Mutations in a nanobody designed against a Streptomyces DUF6233 protein

The target was a DUF6233 domain-containing protein from Streptomyces.

Target sequence: MLEIHAQEQARRERARAEMAFKIQPQRSSSTALLHRGGCSTYPDQVGLISREGAMVALAEPGIEPCEVCRPQTGLLG

Starting nanobody sequence: DVQLVESGGGLVQPGGSLRLSCAASGFTSSIYTMGWFRQAPGKEREFIGAISLRFDATYYAVSEKGRFTISRDNSKNTLYLQMNSLRPEDTAVYYCAASRRLLPNIYDPEEYDYWGQGTLVTVSS

Modelled complex:
């Protein structure tokens, strides 16, 4: 039971990461970065947010889009 | 003003599980980030994980990845920390913290404006 639940939870987390966006708080900056879920410059699968959350995040003055993965291009549709 | 009250600490055997709760009350609409920290005797306060309440985004310390899960119940203004596969080195006082900043440096305790009293977790045979 617990092993199956843990495996299923891990599978759901991977699927969510592939479809989601990530907000990266930065240790040495007051600005956070918005990434696509698969961004190589922020590979940890933490800070995952929905597409709607990402659109709200781009409107915030303290959040900037990552220059490498350019999440804003995925939000125009 | 905001008050945070942790609960759920106690004695648990190695390999066991425990769920901590943090009840937030008062002017909670001013809070954008909540986090969990712990402090073992003689050690500095250690970041465990955090959640951005605006974005429902969760973050975990690398050392705790996979064992701890943060969740919340919006209807009760309650933050949870589910701890699994507990080890004696997890013995500590666990603190809930909250920040008025939208996206603070979540790893830095000084970025948090409000703190609970702590709840003791002891992992021992």
């Amino acid at each position: 039971m617990l092993e199956i639940h843990a495996q299923e939870q891990a599978r759901r987390e991977r699927a969510r990461a592939e479809m989601a966006f990530k907000i990266q708080p930065q240790r040495s900056s007051s600005t956070a970065l918005l990434h696509r879920g698969g961004c190589s410059t922020y590979p940890d699968q933490v800070g995952l947010i929905s597409r709607e959350g990402a659109m709200v995040a781009l409107a915030e003055p303290g959040i900037e889009p990552c220059e490498v993965c350019r999440p804003q291009t995925g939000l125009l549709g | 003003d905001v008050q945070l009250v942790e609960s759920g600490g106690g004695l648990v055997q190695p390999g066991g599980s425990l769920r901590l709760s943090c009840a937030a009350s008062g002017f909670t609409s001013s809070i954008y980030t909540m986090g969990w920290f712990r402090q073992a005797p003689g050690k500095e306060r250690e970041f465990i994980g955090a959640i951005s309440l605006r974005f429902d985004a969760t973050y975990y310390a690398v050392s705790e990845k996979g064992r701890f899960t943060i969740s919340r119940d919006n209807s009760k203004n309650t933050l949870y920390l589910q701890m699994n596969s507990l080890r004696p080195e997890d013995t500590a006082v666990y603190y809930c913290a909250a920040s008025r900043r939208l996206l603070p440096n979540i790893y830095d305790p000084e970025e948090y404006d409000y703190w609970g009293q702590g709840t003791l977790v002891t992992v021992s045979s």

All structures and outcomes were computed, not measured, with each prediction scored at its interface.

The starting nanobody served as the first reference. Its Tyr107, which rested against target Arg27 from CDR3, was mutated to Val. The mutant scored below the reference and could not be placed reliably on the target. Valine may be too short to replace an aromatic ring lying along an arginine.

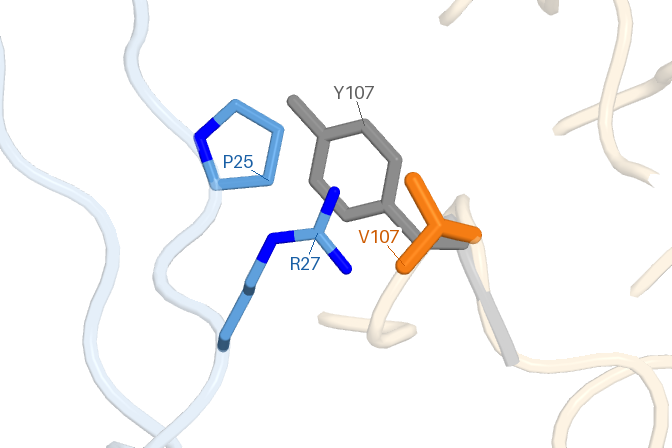
Tyr107 to Val, overlaid on the reference pose, with the old side chain in gray, the new one in orange and target Pro25 and Arg27 in blue. In every panel, a dashed line is a polar contact in that particular model; the text goes by what most predictions agree on, which may be fewer bonds.

In CDR2, Tyr59 was mutated to Thr. The tyrosine had hydrogen-bonded to the backbone of target Ile23 and lain against the loop residues Pro25, Val46 and Gly47. The change was computed to be strongly unfavorable, and no dependable binding geometry emerged. Threonine retains a hydroxyl but probably cannot carry it far enough.

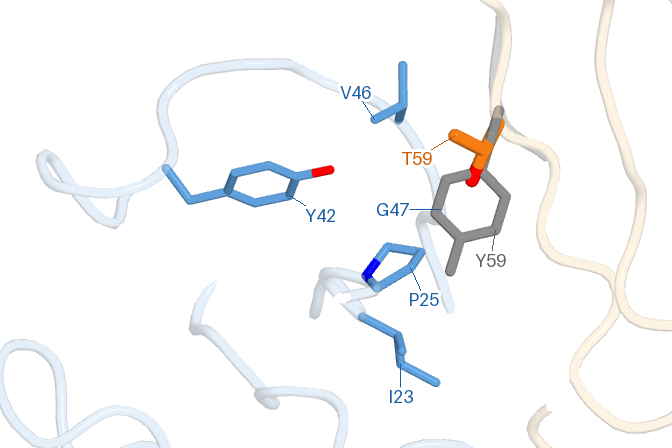
Tyr59 to Thr beside target Ile23, Pro25, Tyr42, Val46 and Gly47.

Tyr59 to Leu replaced the same ring, between target Pro25 and Val46, with an aliphatic side chain. This mutant scored far below the reference, with its placement uncertain. Hydrophobicity alone appeared insufficient here.

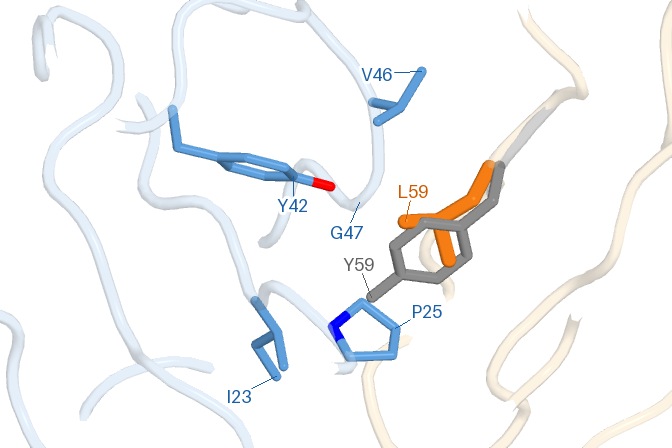
Tyr59 to Leu, overlaid on the reference pose, with target Ile23, Pro25, Val46 and Gly47.

Ile106, a CDR3 residue touching target Pro25, was mutated to Leu. The mutant scored level with the reference, so Ile106 was retained. Leucine made the same contact, suggesting that either isomer can cover the nonpolar proline ring.

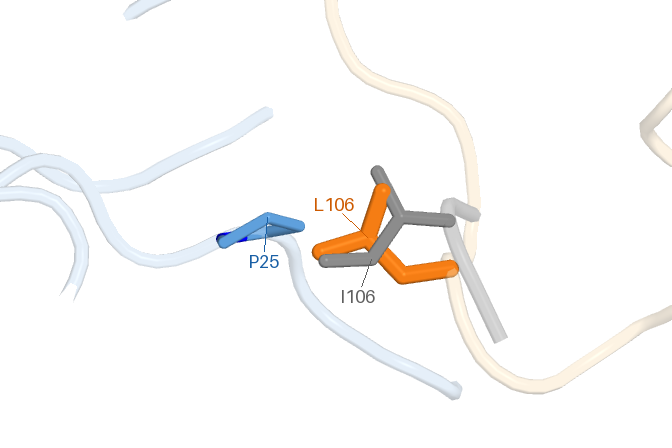
Ile106 to Leu beside target Pro25.

Binder Ala57, which sat against target Gly47 from CDR2, was mutated to Tyr. The result was computed to be unfavorable. The complex was too uncertain to assign new contacts, but a large, rigid ring may fit poorly so close to the target loop.

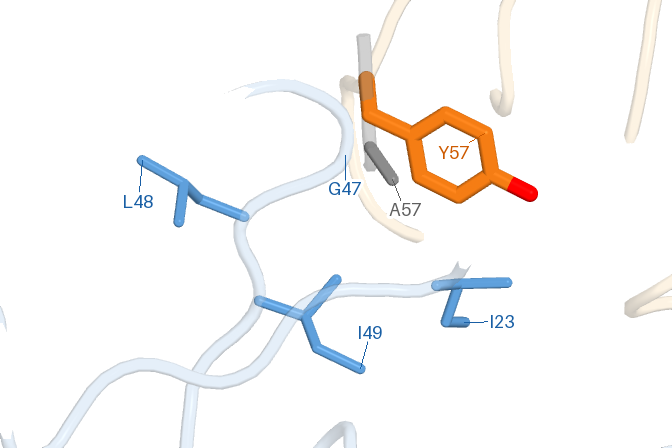
Binder Ala57 to Tyr with target Ile23, Gly47, Leu48 and Ile49.

The next mutant combined Asp56 to Gln in CDR2 with Ile106 to Phe in CDR3. Asp56 had no consistent partner, whereas Ile106 touched target Pro25. The pair scored below the reference and gave no reliable arrangement. Phenylalanine may have crowded the proline, although neither mutation was tested alone.

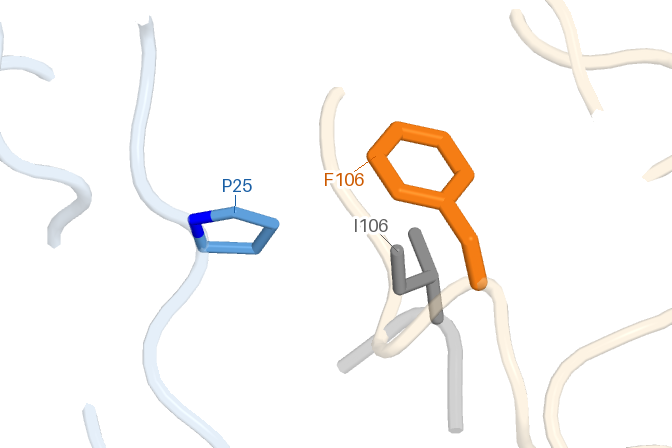
Ile106 to Phe beside target Pro25.

Phe55 to Leu in CDR2 was paired with Leu103 to Arg in CDR3. Phe55 had contacted target Ile23, Val56, Ala57 and Ile63, and Leu103 had contacted target Ile23, Ala32 and Ile63. The combination was computed to be highly unfavorable, and its binding mode was unresolved. Shrinking one side chain and charging another probably suited this hydrophobic patch poorly, but their effects could not be separated.

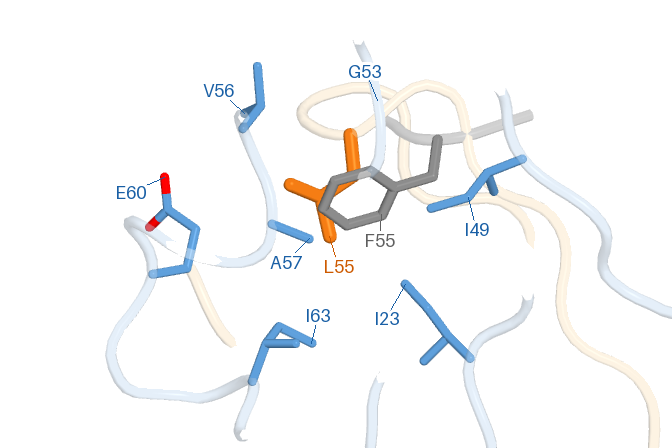
Phe55 to Leu among target Ile23, Val56, Ala57, Glu60 and Ile63.

Binder Tyr59, with its bond to target Ile23 and its loop contacts, was next mutated to Ile. The mutant fell far below the reference and lacked a well-defined position. Like leucine, isoleucine has neither a flat ring nor a hydroxyl, which may explain the similar result.

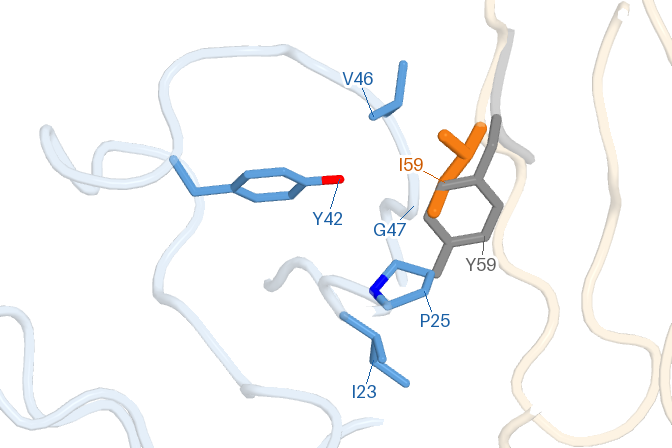
Tyr59 to Ile, overlaid on the reference pose, with target Ile23, Pro25, Val46 and Gly47.

In CDR1, Tyr32, which made no persistent contact with the target, was mutated to Lys. This mutant scored above the reference and replaced it. Lys32 had no persistent partner either, so direct contacts did not explain the gain. Longer-range attraction to an acidic target residue such as Glu60 was one possibility.

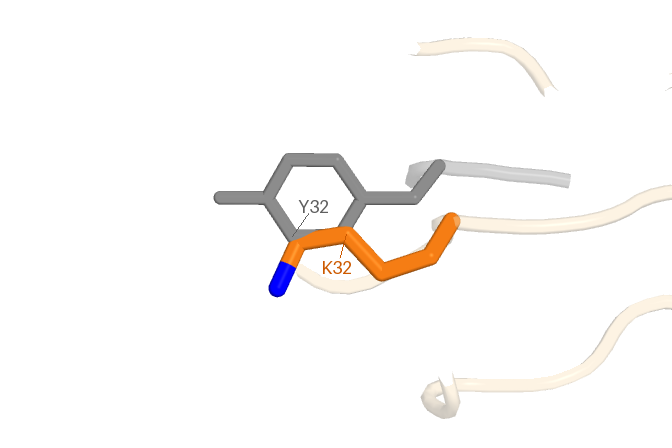
Tyr32 to Lys, with no target residue near enough to be drawn.

On the Lys32 background, Tyr59 was mutated to Asn. Here the tyrosine had bonded to the target Ile23 backbone and touched Ile23, Pro25, Val46 and Gly47. The mutation was computed to be strongly unfavorable, leaving no trustworthy model of the complex. Asparagine can donate hydrogen bonds but presumably lacked the necessary reach and packing surface.

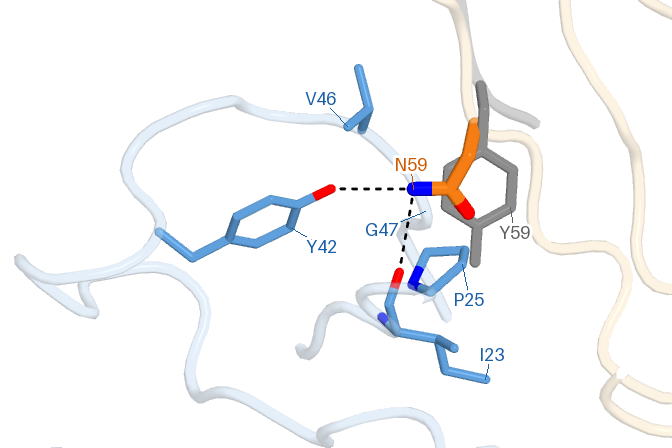
Tyr59 to Asn beside target Ile23, Pro25, Tyr42, Val46 and Gly47.

Phe55 to Met was combined with Asn105 to Glu in CDR3. Phe55 had covered the hydrophobic patch around target Ile23 and Val56, while Asn105 had lain against target Arg27 and hydrogen-bonded to its backbone. The double mutant scored far below the reference and could not be positioned with confidence. Loss of the aromatic ring, loss of the amide's hydrogen-bond donor, or both may have been responsible.

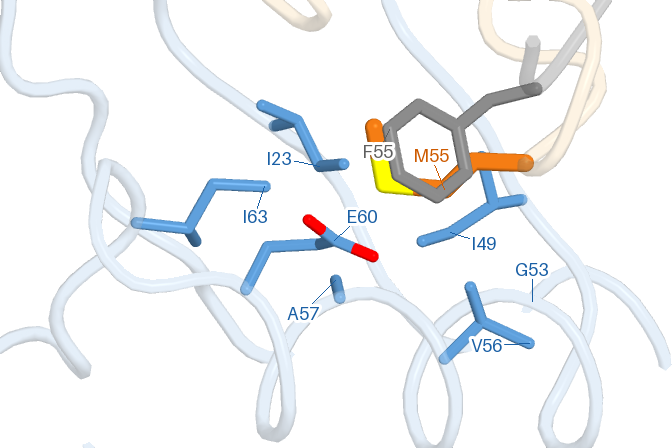
Phe55 to Met among target Ile23, Val56, Ala57, Glu60 and Ile63.

Leu102, which leaned on target Glu60 from CDR3, was mutated to Ala. The change was computed to be favorable and joined Lys32 in the new reference. Ala102 still touched Glu60, which now also formed a salt bridge with binder Lys32 and contacted Phe55. Binder Leu103 exchanged target Ile63 for Pro25, and binder Thr58 lost its backbone hydrogen bond to target Gly47. Trimming the leucine plausibly gave the lysine access to the carboxylate.

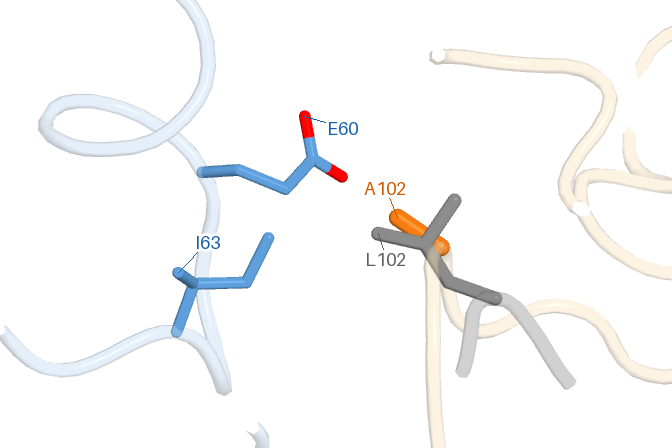
Leu102 to Ala with target Glu60 and Ile63.

Binder Asn105 was then mutated to His. In this reference it touched target Arg27 and hydrogen-bonded to the backbones of Gln26 and Arg27. The mutant scored far below the reference. His105 touched both residues but bonded to neither, suggesting that this loop needs the compact amide. The Lys32 salt bridge disappeared, as did the contacts of Ala102 with target Glu60 and Leu103 with target Pro25. Recovery of the Thr58 bond and of the Leu103 contact with target Ile63 did not compensate.

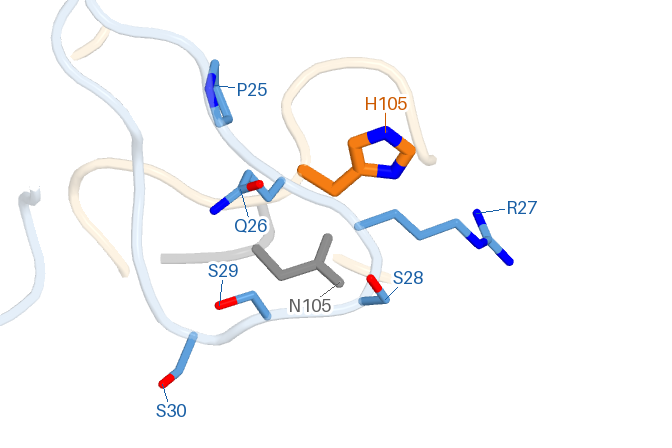
Asn105 to His along the target segment from Pro25 to Ser30.

Binder Leu103, now resting on target Ile23, Pro25 and Ala32, was mutated to Ile. The exchange was computed to be about neutral and was not carried forward. Isoleucine met the same residues, consistent with a nonpolar surface that tolerates different branching.

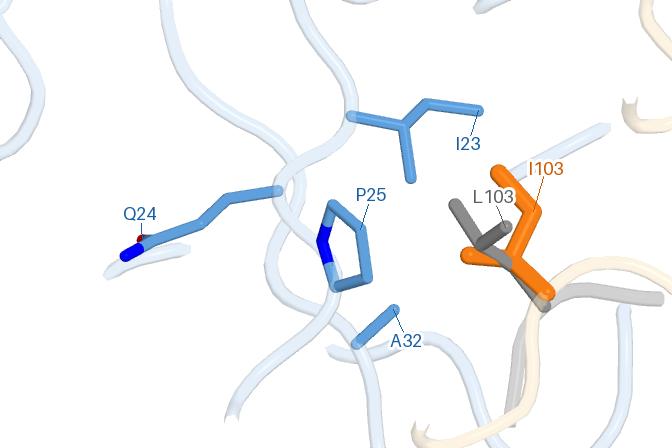
Leu103 to Ile with target Ile23, Gln24, Pro25 and Ala32.

Binder Ala57 to Ser was paired with Tyr59 to Val. The alanine only grazed target Gly47, while the tyrosine held its bond to target Ile23 and its loop contacts. This mutant scored far below the reference, and its orientation on the target was unclear. Given the earlier replacements of Tyr59, losing that residue was the likelier cause, though the serine was not tested separately.

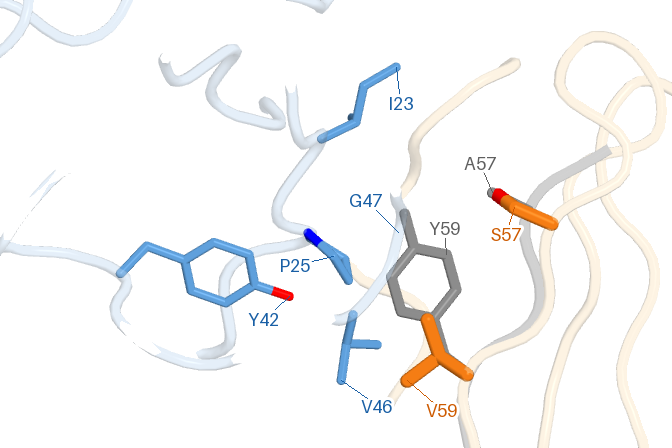
Tyr59 to Val and Ala57 to Ser, overlaid on the reference pose, with target Ile23, Pro25, Val46 and Gly47.

Tyr107 to Val was combined with Glu111 to Asp, both in CDR3. Tyr107 now spanned target Pro25, Gln26 and Arg27, and Glu111 touched and hydrogen-bonded to target Ser30. Together they were computed to be strongly unfavorable, with no reliable contacts to inspect. Both shorter side chains may have fallen out of reach of the loop. Val107 alone had been unfavorable in the starting design, but the share due to Asp111 remained unknown.

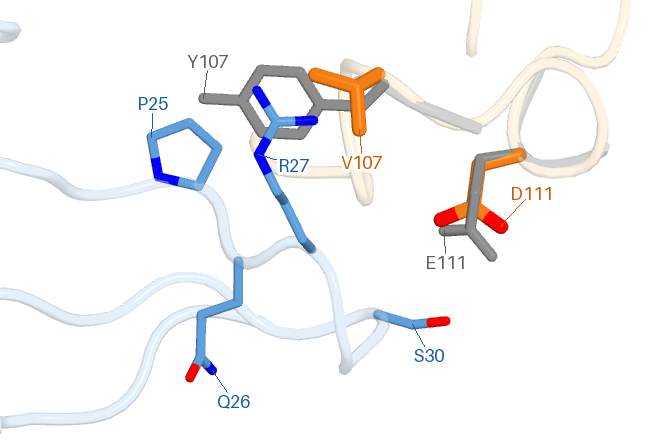
Tyr107 to Val and Glu111 to Asp, overlaid on the reference pose, with target Pro25, Gln26, Arg27 and Ser30.

Binder Ala57 to Leu was combined with Leu103 to Met. The alanine had only brushed target Gly47, and Leu103 had rested on target Ile23, Pro25 and Ala32. The mutant scored above the reference and took its place. Leu57 lay against target Ile23, Gly47 and Ile49, while Met103 kept its predecessor's contacts and added target Ile63. These longer, flexible side chains probably covered the hydrophobic surface more fully, although neither could be credited alone.

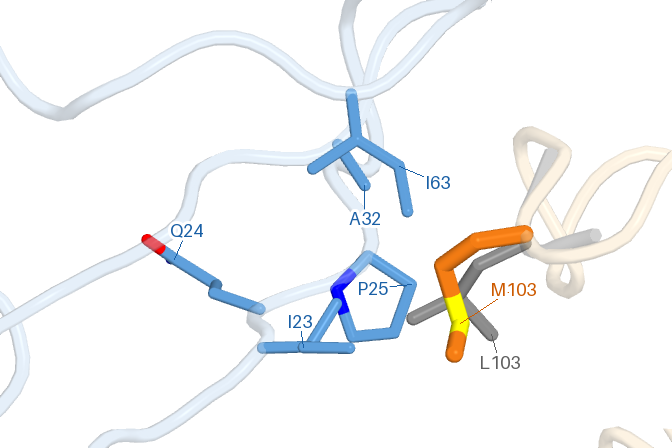
Leu103 to Met with target Ile23, Gln24, Pro25, Ala32 and Ile63.

This mutant was the best design overall, carrying Tyr32 to Lys, Ala57 to Leu, Leu102 to Ala and Leu103 to Met. It scored far above the starting nanobody, and its interface was predicted with confidence.

Final nanobody sequence: DVQLVESGGGLVQPGGSLRLSCAASGFTSSIKTMGWFRQAPGKEREFIGAISLRFDLTYYAVSEKGRFTISRDNSKNTLYLQMNSLRPEDTAVYYCAASRRAMPNIYDPEEYDYWGQGTLVTVSS

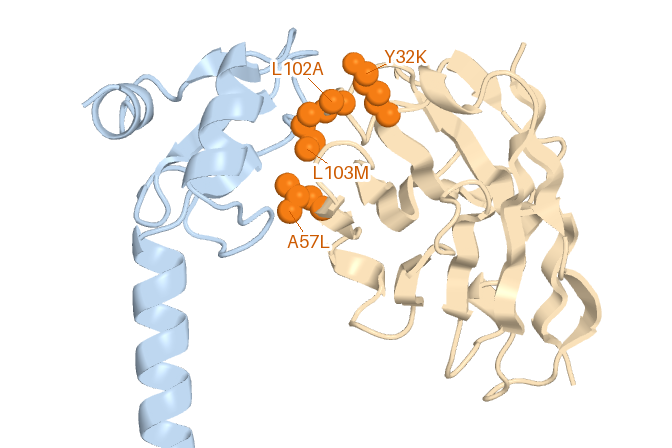
The final complex, with the target in pale blue, the binder in pale orange and side chains that differ from the start as orange spheres.

Taken together, the predictions favored a binder that covered the hydrophobic surface around target Ile23 with Phe55 and flexible nonpolar residues at positions 57 and 103, best seen with Leu57 and Met103 together. They favored tyrosine at position 59, whose ring met the target loops while it bonded to the Ile23 backbone. Along the target loop from Pro25 to Ser30, the preferred binder kept Asn105 for backbone hydrogen bonds, Ile or Leu at 106 and the aromatic Tyr107, with Arg101 and Glu111 bonding to Ser30. Target Glu60 was best matched by salt bridges from binder Lys32 and Arg54, with a small residue at 102.

The predictions argued against smaller, nonaromatic residues at binder position 59, valine at 107, histidine at 105 and tyrosine at 57. Evidence from double mutants alone also cautioned against replacing Phe55, introducing charge at 103 or 105, and placing phenylalanine at 106.